# Side-chain swaps in a minibinder against a Butyrivibrio IrrE-like protein

The target is an IrrE N-terminal-like domain-containing protein from Butyrivibrio, possibly just one domain of it. Its site combines strand residues, including Ile34, Gln46, Val48 and Tyr56, with loops bearing His38, Phe40, Phe43, Phe50, Arg51 and Tyr53.

Target sequence: MRKQEIVDFANGLRNTYHTNDPFELAKIWGIRIIERNHGFKGFKAQAVKFRGYAPYIAINSNYTEASKKILCAHELGHIFLHDETLNYFADIGGKINMQSEYEANLFVLALLEDQARLKVDMTEIPPYLLQNIVEQSIELKK

Starting binder, 81 residues: SDKLKEEIVDELVDEMVKVKNEDELQSSYIKMIVLLFILDLDNSKKFLKKLKKRAGEAISPEALKIFISGIKKSIKEKEKQ

Modelled complex:
């Protein structure tokens, strides 16, 4: 039920704004992208929302352009779907809620994939497999 | 809105002195980067001053050094503008 609402929402974004590009969607919503080279092992991307400000997405600039697209879409998923938990950055940085990560990954797949090509119901993909599909596409620059 | 920025700085400083592991360090550091993007030079200097004043409270002196270094770097970059 909520899974289908996420898929329908992603399709609605694509149909309304005629794009699946998360950077274009971020621009439309006034969400600013900050790309920085960070020395922290494992840092990929993170949505940050301070009280009284529009959300920001910080992205590690060491990832490929294709990877940054996926990372941006994932953080957009948190911004669109998990706004109540973005009340102040503390929840974003320590987000270990497995359900919210599943939902963000489902949003990524629904936004970026052609569902007619997939031939499966996205809402039936097991969470671990969905996570693997998303993560396998993420590469550091050489 | 300087009052709101000051409140956010105070909240992040409180979080920063309580950092005790790598995940919390990464989270607080990214929040620091975004906050420094919002702050002007003067407010960035106040942020550094507030963090240094509470250095004795830090659970991880190593994490605190990393935060201080990051803020100092941002201040230097802003001074060149």

The helical binder initially lays helix 1 against the target's Phe50, Arg51 and Tyr53, while helix 2 runs from target Phe40 to Tyr56. All structures and binding outcomes here come from computational prediction, not measurement. Each variant is built on and compared with the reference, the best design so far.

## I8F, Q26F and S27F

With I8F, Q26F and S27F, the binder ranks far lower and has no reliable pose. In the reference, binder Ile8 (helix 1) rests on target Phe50 and Tyr53, while Gln26 and Ser27 (helix 2) meet target Phe43 and graze Gln46, respectively. The added rings may crowd the interface.

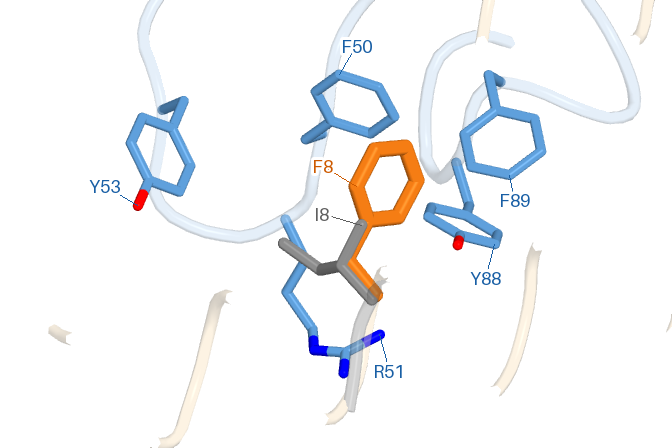
I8F overlaid on the earlier pose near target Phe50, Tyr53 and Tyr88, with the old side chain gray, the new one orange and target residues blue. In every panel, a dashed line is a polar contact in that particular model; some don't hold up in repeat predictions, and the text doesn't count them.

## S44T

S44T is predicted to be very harmful, leaving the binding pose uncertain. Binder Ser44, in helix 3, has no stable target contact, so contacts cannot explain this. Threonine's branching might disturb the binder's own fold.

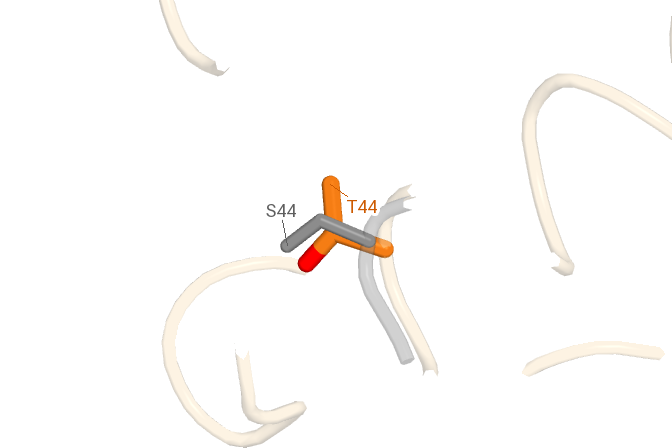
S44T overlaid on the earlier pose, with no target residue close enough to draw.

## Q26K and V34A

Pairing Q26K with V34A greatly reduces predicted binding, and no dependable pose emerges. Binder Val34, in helix 2, normally nestles among target Ile34, Val48, Phe50 and Tyr56. Alanine probably underfills this hydrophobic patch, although the new charge at binder position 26, beside target Phe43, could also matter.

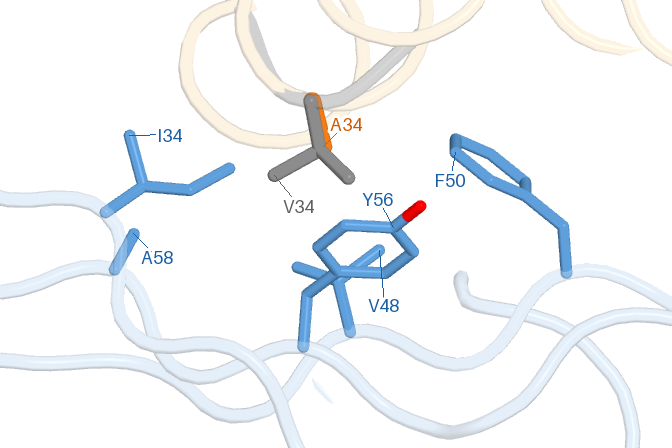
V34A overlaid on the earlier pose near target Ile34, Val48, Phe50 and Tyr56.

## E24Q

The E24Q variant ranks higher and becomes the reference. Neither side chain at this helix 2 position steadily touches the target, though binder Glu11 gains contact with target Phe89. Any benefit from removing the negative charge appears indirect.

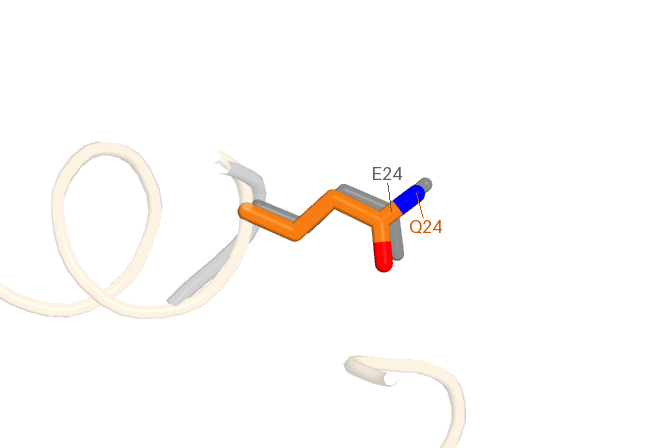
E24Q, with no target residue near enough to show.

## E11R, K31E and F37Y

Combining E11R, K31E and F37Y is predicted to make binding much weaker. Binder residue 11 loses its salt bridge to target Arg51, and residue 31 loses target Val48 and a hydrogen bond to the Ala90 backbone. The pose changes, with binder residue 37 moving from target Ile34 to Phe40 and Phe43. The charge reversals may dislodge the binder, but neither is tested alone.

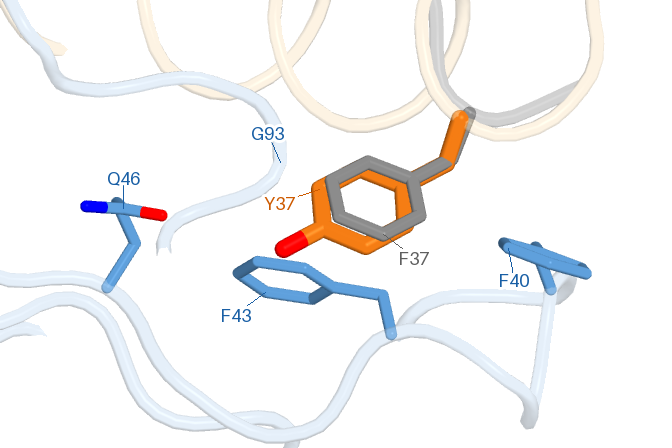
F37Y near target Phe40, Phe43 and Gln46, with the old binder overlaid on the new pose.

## F37D and I66L

F37D with I66L is predicted to bind much more tightly, and both swaps are kept. Like the phenylalanine, binder Asp37 in helix 2 touches target Ile34, but it also meets Tyr56 and hydrogen-bonds to it. Binder Val34 loses target Ile34, and position 66, in helix 4, has no steady contact before or after. A carboxylate suits a tyrosine hydroxyl and may explain the gain, though the swaps are not separated.

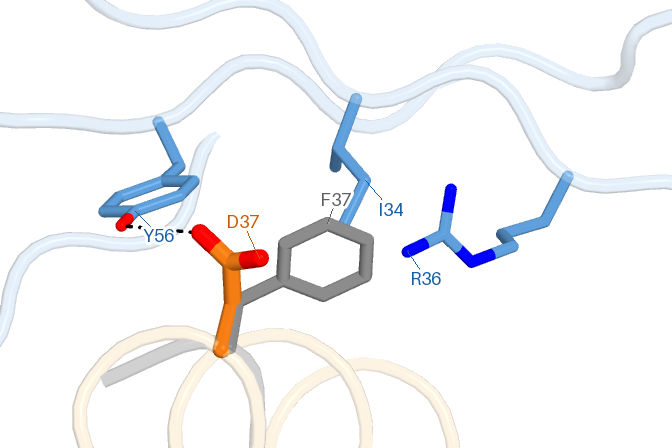
F37D beside target Ile34, Arg36 and Tyr56.

## D23E

Predicted binding is essentially unchanged by D23E, which is not adopted. Binder Asp23, in helix 2, has no lasting target contact, and the longer glutamate merely brushes target Gly93 and Gly94.

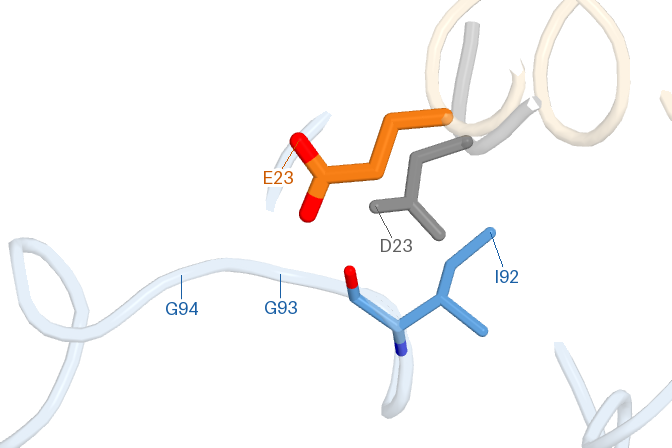
D23E near target Ile92, Gly93 and Gly94.

## E22P, D23K and L25T

Together, E22P, D23K and L25T are predicted to be helpful, giving a new reference. None of the new residues steadily touches the target. Binder residue 25 gives up target Phe40, while binder Leu66 gains contact with that ring. Proline may stabilize the start of helix 2, or shedding negative charge may help, but credit cannot be assigned.

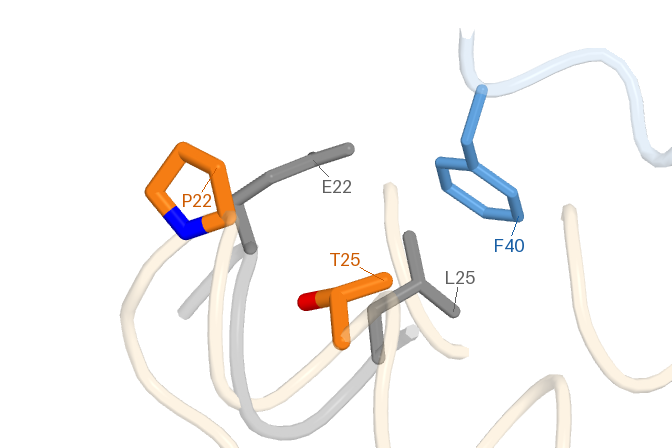
L25T and E22P, shown with target Phe40.

## K5V, Q26I and I38L

The variant carrying K5V, Q26I and I38L ranks lower. Binder Val5, in helix 1, scarcely reaches target Tyr53, where lysine lay, and binder Glu15 loses target Phe89. Binder residue 26 retains target Phe40 and Phe43, and residue 38 retains Tyr53 and Tyr56. Side-chain shape may matter even where the partners persist.

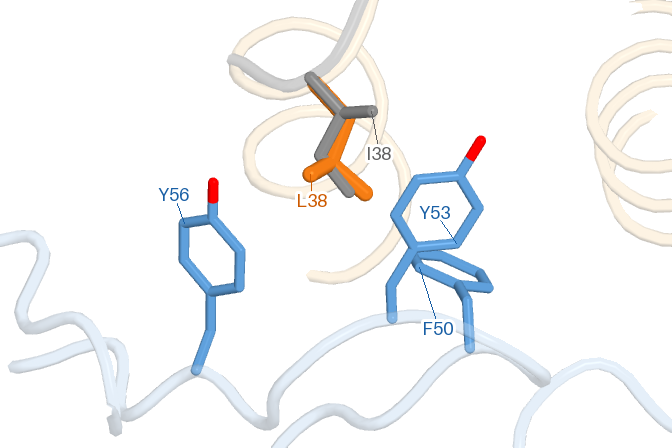
I38L beside target Phe50, Tyr53 and Tyr56.

## K5A

K5A is predicted to be harmless, and the reference stays. Alanine also gives up most of the contact with target Tyr53, so that contact seems dispensable. This suggests the previous decline owes more to Q26I or I38L, though valine could carry its own cost.

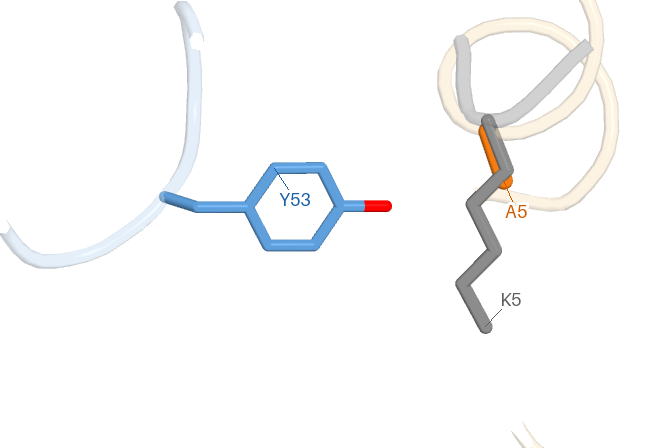
K5A near target Tyr53.

## Q26R, L35F and I38A

Predicted binding falls sharply with Q26R, L35F and I38A. Binder Arg26 adds a hydrogen bond to the target's Lys41 backbone, Phe35 extends from target Phe50 to Tyr53, and Asp37 gains a salt bridge to target Arg36. However, binder Ala38 hardly reaches target Tyr53 and Tyr56, and binder Ser27 and Lys31 lose their backbone bond to target Gln46 and contact with Val48, respectively. The new bonds apparently cannot offset the disturbed packing.

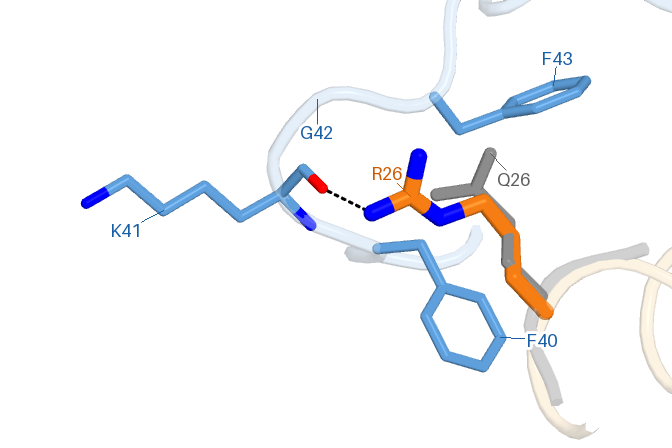
Q26R alongside target Phe40, Lys41 and Phe43.

## K31R and I38V

K31R plus I38V ranks much lower. Binder residue 31 keeps target Val48 but trades Asn87 for Phe50. The smaller binder Val38 still meets target Tyr53 and Tyr56, yet binder Leu4 and Asp37 lose their packing against those respective rings. Either conservative swap might shift how the helices sit.

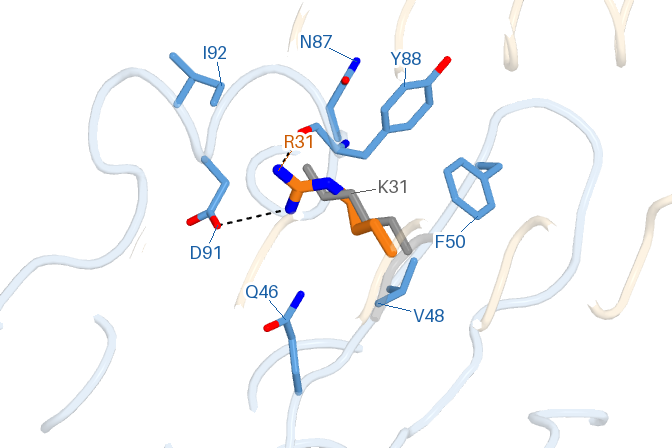
K31R among target Val48, Phe50 and Asn87.

## Y29H and I30M

A large drop in predicted binding follows Y29H and I30M, both in helix 2. Binder residue 29 leaves target Phe40 and hydrogen-bonds to His38. Residue 30 keeps target His38 and Gln46 but exchanges Phe43 for Ala58. Uncovering these phenylalanines plausibly costs more than the hydrogen bond returns.

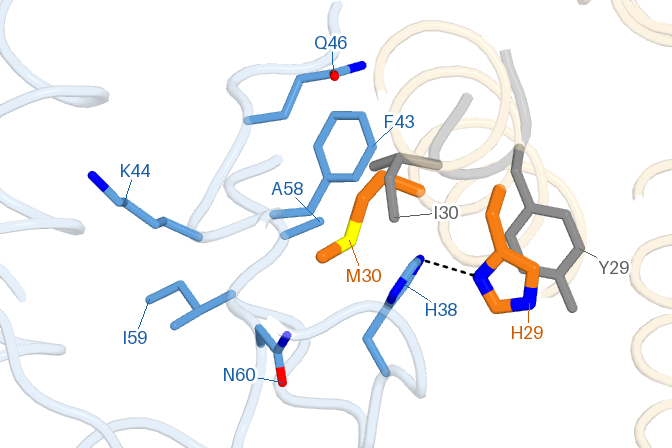
I30M and Y29H near target His38, Phe43, Gln46 and Ala58.

## E7D, K31Q and V34Y

With E7D, K31Q and V34Y, the binder is predicted to bind far more weakly. The shorter binder Asp7 loses the salt bridge to target Arg51, and Gln31 loses target Asn87. Binder Tyr34 keeps valine's partners, but Asp37 no longer packs against target Ile34 and Tyr56. The bulky ring may wedge helix 2 away.

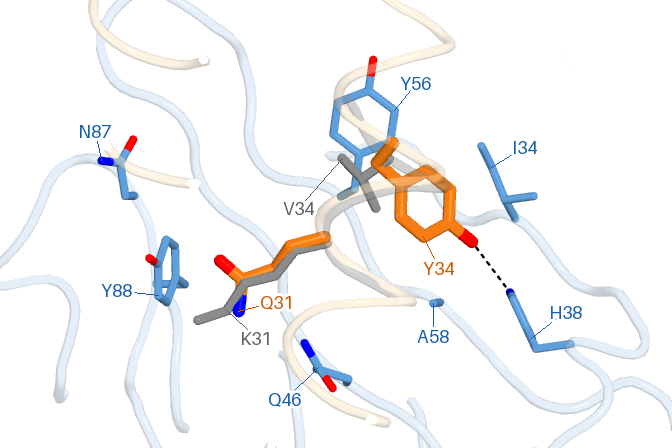
V34Y and K31Q near target Ile34, Tyr56 and Asn87.

## S27A

The S27A variant ranks about level with the reference and is not retained. Binder residue 27 loses its side-chain hydrogen bond to target Gln46 but keeps the backbone one, and binder Glu15 leaves target Phe89. Neither lost contact appears essential.

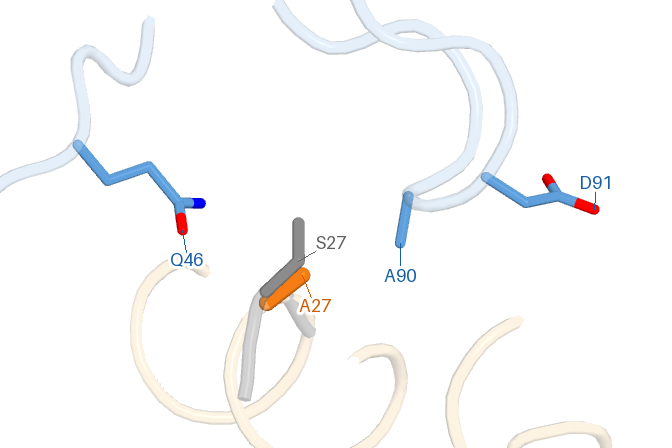
S27A near target Gln46, Ala90 and Asp91.

## L4I, E15A and K20N

Introducing L4I, E15A and K20N reduces predicted binding. Binder Ile4 only grazes target Arg51 and Tyr53, which leucine packs against, and Ala15 loses target Phe89. Binder loop position 20 makes no steady contact either way. Since the Phe89 contact is expendable in S27A, poorer reach at position 4 is a plausible cause, though unproven.

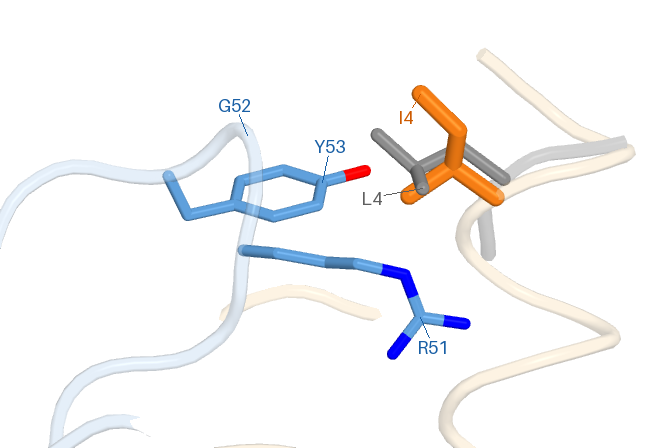
L4I beside target Arg51, Gly52 and Tyr53.

## What this target wants from a binder

The best design carries E22P, D23K, E24Q, L25T, F37D and I66L. It ranks far above the start, with a confidently predicted interface.

Final sequence: SDKLKEEIVDELVDEMVKVKNPKQTQSSYIKMIVLLDILDLDNSKKFLKKLKKRAGEAISPEALKLFISGIKKSIKEKEKQ

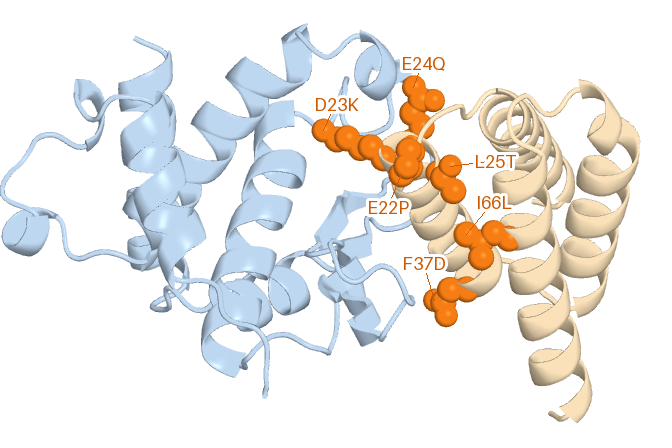
The final complex, with the target pale blue, the binder pale orange and side chains differing from the start as orange spheres.

The predictions favor closely fitted hydrophobic side chains on helix 2: Val34, Leu35 and Ile38 against the target's Val48, Phe50, Tyr53 and Tyr56, and Tyr29 and Ile30 against its Phe40 and Phe43. They also favor binder Gln26 beside those phenylalanines, Lys31 reaching target Val48 and Asn87, and a hydrogen-bonding Asp37 at target Tyr56. On helix 1, the preferred arrangement has Leu4 and Ile8 against target Tyr53, with Glu7 and Glu11 pairing with target Arg51.

Alanine is tolerated at binder positions 5 and 27, and a less acidic start to helix 2 accompanies predicted gains. The predictions argue against resizing binder residues 34 and 38, reversing interface charges, crowding in aromatic rings, and threonine at position 44. Most of these preferences rest on combined swaps, so individual contributions remain inferred.